The target is a histidine phosphatase family protein from a Vulcanimicrobiota bacterium, possibly a single domain of it. The binding site combines an exposed loop region with neighbouring helices rich in charged side chains.

Target sequence: MRCYFLRHGIAVEASKWHGSDDDRPLTPDGCEAMEREAKAIAELLPDLELIVTSPLLRARQTAEYVAEQLRLRDVVDDARIAHGFNARACQTILTEHSDSERVMLVGHEPTMSAAIGHMIGDGNVELKKAALAGIELAERTSTSGTLICLIPPKVLRRLGAR

Starting 80-residue minibinder: MKRIKLSDFNSKGPVRIDEDENGRVKVTVSKENPDWKILDYFIDEEEDPDAYVRLRDPDGREFFLNFSIKKKRGVLFELR

Computed backbone of the complex, before any changes:
């Protein structure tokens, strides 16, 4: 099975946002960039079956751009992506969605890169905002996988702009 | 998500988003749609002003509007 990781897009700076952090949204420019990136993601991952997102608004907005391009009806919230995310939380989420073999998680740093790093043998990866990573797992219960892609947002934006 | 232009939003939507001659943004409830409510809003007034508006429709559904004042367009995102 394949698990993909997408970091949410460009949000309003935390220092400028006066509301709840849960409600801190993508900027209009962040939305425009994410629209282009979602086109690229849909071309790269046409067989994606499920998106599981952090319930934080910036992550939900990001997930919705990808779901729209893929015409996926189901974007599911999971608070474990926003709080306490790690390789074990990833396995638990994937096990609960056992009918899906190609799943995307939409979430946050620094926990996503830490989980990916652990799963690939204690490596280091960098996920910029709206970066995409993918891991091939022999089984959804495995803590060990193979990194099959790590794509920076600039590459995704250029591909989506074609 | 639905992309919207300012003119389409101001003529058909629940609020008006206007910019005065000094670049100050004003968000007001539309007289034509008085049953909508502005729950909160934030204007990022630095280089390119952006508006972030939280809305509720008559059925109790909540929305976010992320709007670029300079580009005169935005995105309306329905919440759960």
């Amino acid at each position: 099975m394949r698990c993909y990781f997408l970091r949410h897009g460009i949000a309003v700076e935390a220092s400028k946002w006066h509301g709840s952090d849960d409600d801190r949204p993508l900027t209009p420019d962040g939305c425009e960039a994410m629209e282009r990136e979602a086109k690229a993601i849909a071309e790269l991952l046409p067989d994606l079956e499920l998106i599981v997102t952090s319930p934080l608004l910036r992550a939900r907005q990001t997930a919705e751009y990808v779901a729209e391009q893929l015409r996926l009806r189901d974007v599911v919230d999971d608070a474990r992506i926003a709080h306490g995310f790690n390789a074990r939380a990833c396995q638990t989420i994937l096990t609960e969605h056992s009918d899906s073999e190609r799943v995307m998680l939409v979430g946050h740093e620094p926990t996503m890169s830490a989980a990916i790093g652990h799963m690939i043998g204690d490596g280091n990866v960098e996920l910029k905002k709206a970066a995409l990573a993918g891991i091939e797992l022999a089984e959804r219960t495995s803590t060990s996988g193979t990194l099959i892609c790590l794509i920076p947002p600039k590459v995704l934006r250029r591909l989506g702009a074609r | 998500m639905k992309r919207i232009k300012l003119s389409d939003f101001n003529s058909k939507g629940p609020v008006r988003i206007d910019e005065d001659e000094n670049g100050r943004v004003k968000v007001t409830v539309s007289k034509e749609n008085p049953d909508w409510k502005i729950l909160d809003y934030f204007i990022d007034e630095e280089e390119d002003p952006d508006a972030y508006v939280r809305l509720r429709d008559p059925d109790g559904r909540e929305f976010f509007l992320n709007f670029s004042i300079k580009k005169k367009r935005g995105v309306l995102f329905e919440l759960r």

The binder's strands and loops face target K16 to H18, the stretch from D23 to E32, and the helix spanning L57 to E68. All structures and effects on binding are computed predictions, not measurements.

## Mutant 1: F67Y

F67Y is expected to give a stronger binder. Either ring on strand 6 only grazes target P28, so local contacts do not explain the gain, although binder R3 adds a backbone hydrogen bond to target E64. This mutant becomes the parent sequence.

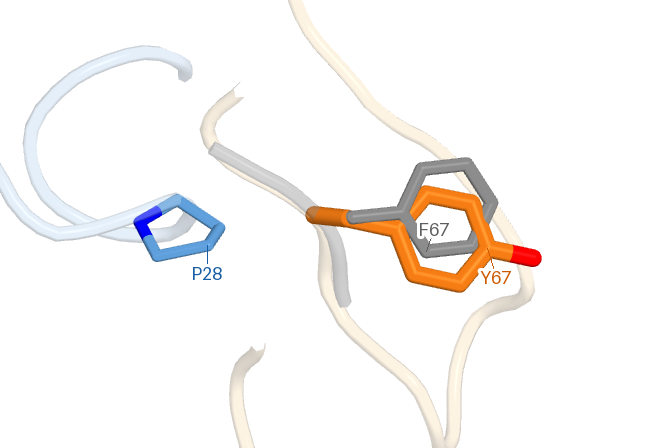
F67Y beside target P28, with the old side chain gray, the new one orange and target residues blue. Throughout, dashed lines are the polar contacts of just the one model drawn; the text counts only contacts that most of the models share.

## Mutant 2: R3I+N66S

With R3I+N66S, a stronger binder is expected, and both changes are kept. On strand 1, I3 gives up arginine's salt bridges to target E35 and E68 and its backbone hydrogen bond, and rests against target E64 and Y65. On strand 6, S66 preserves the hydrogen bond to the target L26 backbone while its packing shifts from C31 to P28. Compact side chains may fit better, but neither change is isolated.

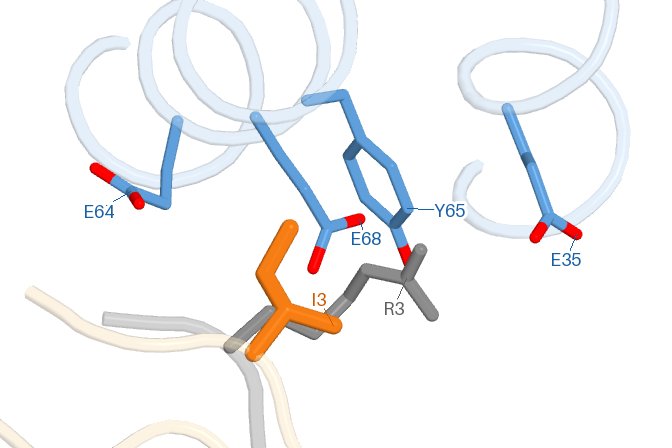
R3I with target E35, E64, Y65 and E68.

## Mutant 3: K2H+R54W

K2H+R54W is expected to be a much weaker binder. Binder position 2 loses its marginal contact with target E64. On strand 5, R54's salt bridge to target D23 disappears, and the binder adopts another pose, with W54 against target V155, R158, L159 and R162. The charge pair may help set the binder's placement.

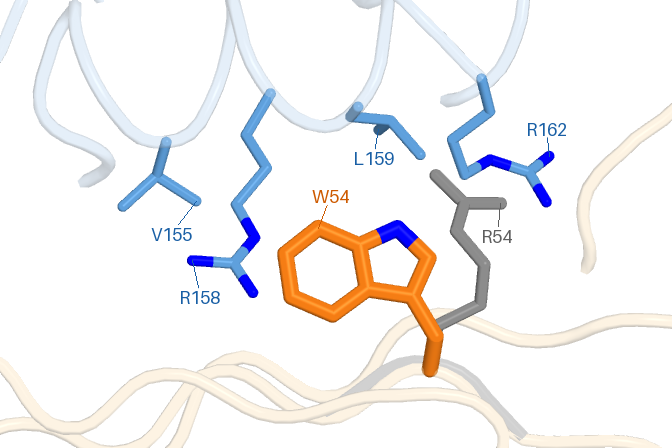
R54W with target V155, R158, L159 and R162, the old binder overlaid on the new pose.

## Mutant 4: I3R+Y52F

The expectation for I3R+Y52F is a weaker binder. R3 regains its salt bridges to target E35 and E68, and F52 on strand 5 covers the same target residues as tyrosine. The cost could lie in losing isoleucine, the tyrosine hydroxyl or both.

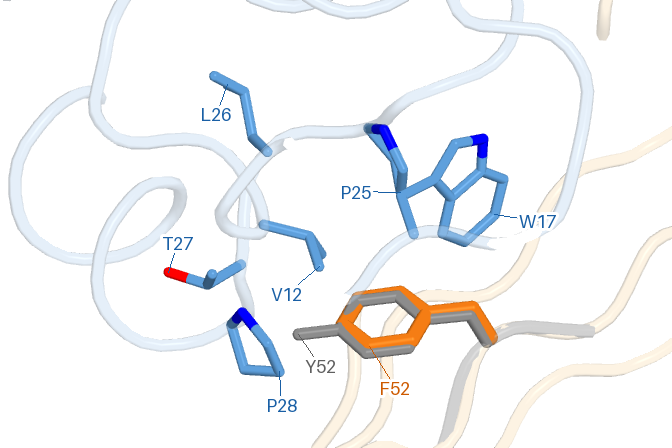
Y52F with target V12, W17 and P25 to P28.

## Mutant 5: F77Q+R80Q

A much weaker binder is expected from F77Q+R80Q. On strand 7, F77 lies against target C31, Q61 and Y65, whereas Q77 reaches only Q61, with a hydrogen bond. Binder M1 and Y52 also lose some packing. Q80 retains the backbone hydrogen bond to target R60, so the missing aromatic ring is the likelier cause.

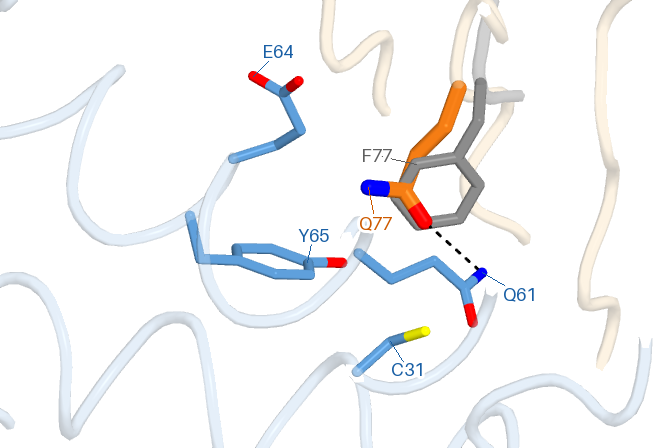
F77Q with target C31, Q61, E64 and Y65.

## Mutant 6: Y67D

Y67D is expected to make the binder much weaker. Y67 only brushes target P28, yet the mutant cannot be placed reliably on the target. Aspartate is poorly suited to strands and may unsettle a sheet that accommodates either aromatic residue.

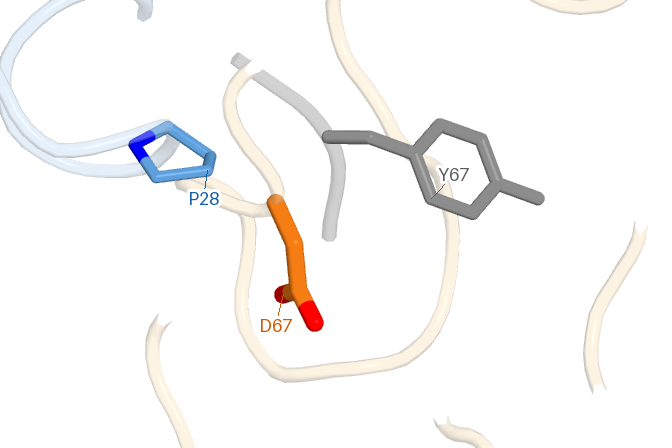
Y67D near target P28, overlaid on the parent pose.

## Mutant 7: E46Y+K71Q

Relative to the parent sequence, E46Y+K71Q is expected to be a much weaker binder. Both loop residues form salt bridges in the parent, E46 to target K16 and K71 to target D29 and E32. Their neutral replacements hardly reach these partners, suggesting that charge pairing matters at one or both positions.

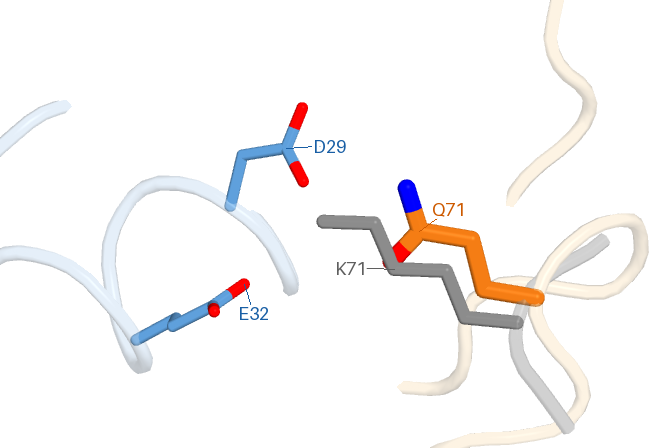
K71Q with target D29 and E32.

## Mutant 8: I3N+S68L

I3N+S68L is expected to yield a far weaker binder. The parent sets I3 against target E64 and Y65 and S68 against target P28, while the mutant has no dependable binding mode. Asparagine may be too polar, or leucine too bulky.

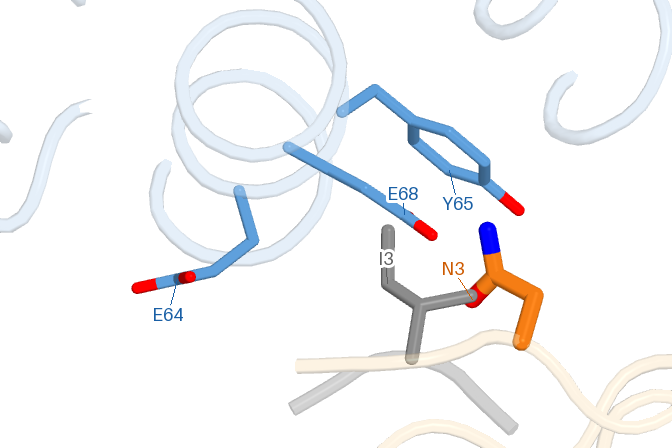
I3N with target E64, Y65 and E68.

## Mutant 9: R80E

R80E is expected to bind about as well as the parent sequence, which is retained. The binder's terminal residue loses its backbone hydrogen bond to target R60 and makes no lasting contact, so that bond appears dispensable.

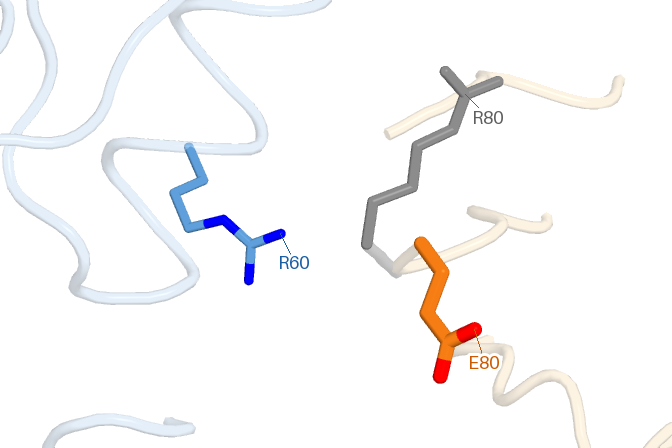
R80E with target R60.

## Mutant 10: R54E

For R54E, the expected result is a much weaker binder. The parent's salt bridge to target D23 gives way to an uncertain placement of the whole binder. Glutamate would bring two negative charges together, probably turning attraction into repulsion.

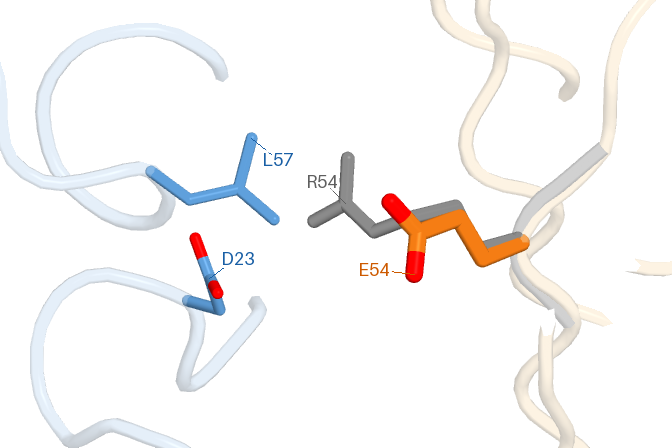
R54E with target D23 and L57, overlaid on the parent pose.

## Mutant 11: K2N

K2N is expected to be a much weaker binder. On strand 1, lysine only skims target E64, whereas asparagine packs against it and adds a hydrogen bond. However, binder M1 loses its packing against target R60 and Q61, which may outweigh the new bond.

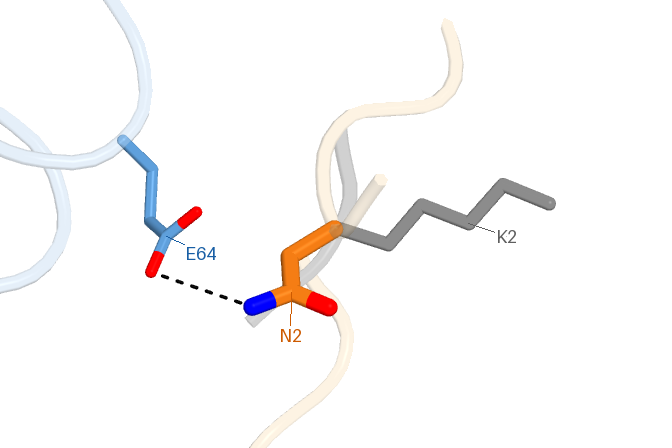
K2N with target E64.

## Mutant 12: S66D

A far weaker binder is expected with S66D. Serine bonds to the target L26 backbone and touches P28, but with aspartate no convincing complex emerges. A carboxylate may be costly to bury here and, unlike serine or asparagine, cannot donate a hydrogen bond.

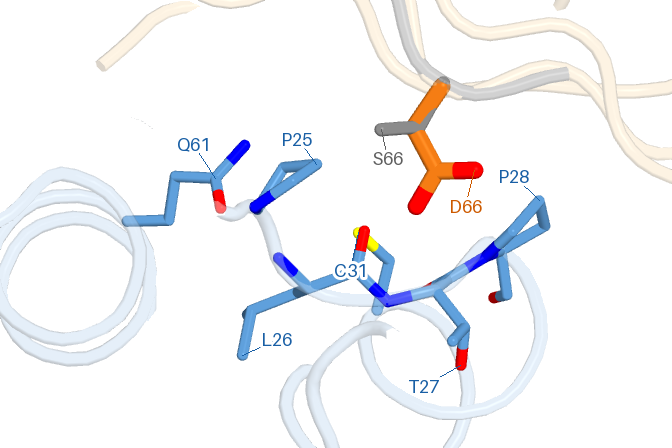
S66D with target P25 to P28, C31 and Q61, overlaid on the parent pose.

## Mutant 13: R54Q

R54Q is expected to produce a much weaker binder. Glutamine cannot reproduce the salt bridge to target D23, and the binder's position is unresolved. Since a neutral residue also fares poorly, the positive charge itself probably matters.

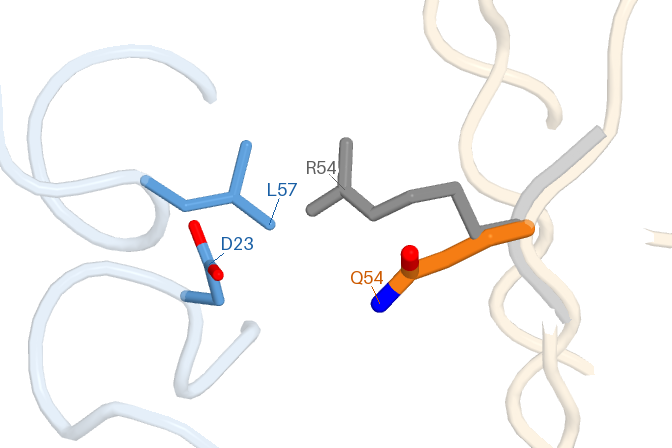
R54Q with target D23 and L57, overlaid on the parent pose.

## Mutant 14: I3F

With I3F, the binder is expected to be much weaker. The ring keeps contact with target E64 and Y65 and adds Q61, while binder K2 and F77 also gain packing. Binder M1, however, loses target R60, Q61 and E64, suggesting that the larger side chain displaces it.

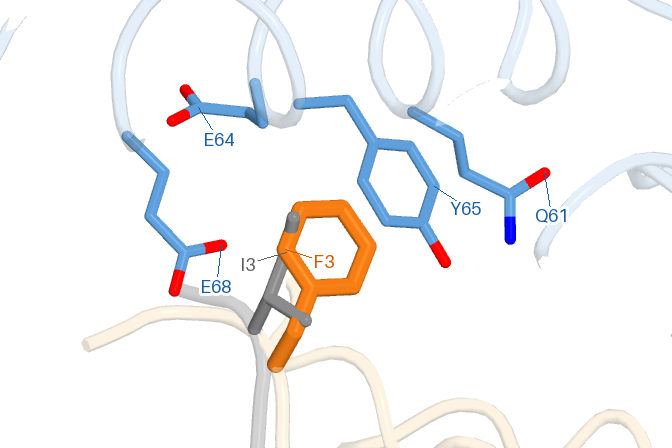
I3F with target Q61, E64, Y65 and E68.

## Mutant 15: K2F+R80L

K2F+R80L is expected to be a far weaker binder. F2 loses lysine's slight contact with target E64, and L80 only grazes target R60, without the backbone hydrogen bond. A salt bridge gained between binder D44 and target K16 does not compensate. Given the tolerance of R80E, K2F is the likelier cause, though the contacts do not show why.

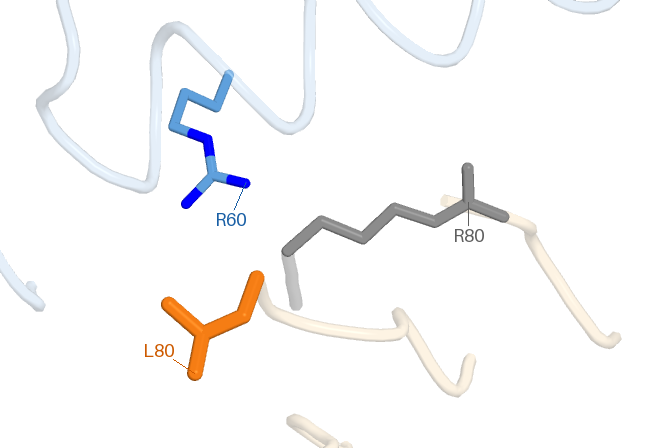
R80L with target R60.

## Mutant 16: F64Q

F64Q is expected to be a stronger binder and is kept. On strand 6, glutamine lies against target P25 and L57, as phenylalanine does. Elsewhere, binder F42 gains packing and D44 a salt bridge with target K16, and binder V75 meets target C31, while binder R73 loses its bridge to target E32. The benefit may come from a small resettling of the interface.

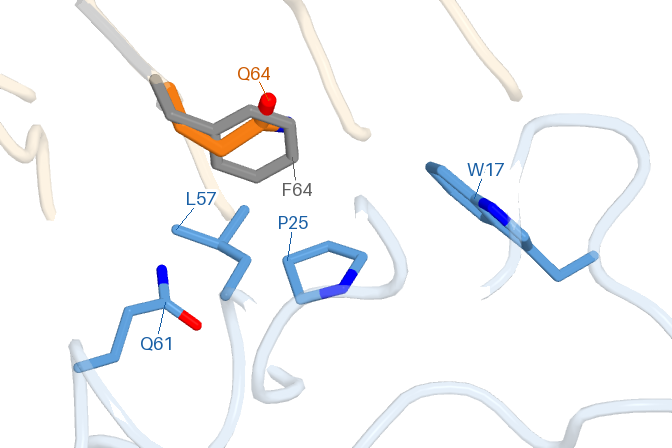
F64Q with target W17, P25, L57 and Q61.

## The resulting design

The best design carries R3I+F64Q+N66S+F67Y. It has a confidently modelled interface and is expected to be a much stronger binder than the starting design.

Final sequence: MKIIKLSDFNSKGPVRIDEDENGRVKVTVSKENPDWKILDYFIDEEEDPDAYVRLRDPDGREFQLSYSIKKKRGVLFELR

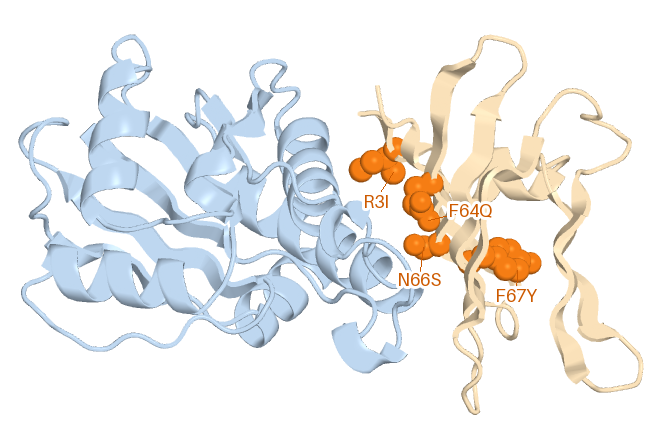
The final complex, with the target pale blue, the binder pale orange and changed side chains as orange spheres.

The predictions favor arginine at binder position 54, facing target D23, and complementary loop charges: D44 and E46 toward target K16, and K71 toward target D29 and E32. Aromatic residues supply broad packing, with binder F42 on target K16 to H18, Y52 on target V12, W17 and the P25 to P28 segment, and F77 on target C31, Q61 and Y65. Support for binder positions 46, 52, 71 and 77 comes from paired changes, and 42 and 44 are untested.

On strand 6, the predictions favor neutral polar residues (Q64, S66 and S68) alongside tyrosine at 67. On strand 1, they favor lysine at 2 and a medium aliphatic residue at 3, leaving binder M1 against the target helix. They disfavor aspartate at binder position 66 or 67, loss of the positive charge at 54, and N-terminal changes that add contacts at the expense of M1.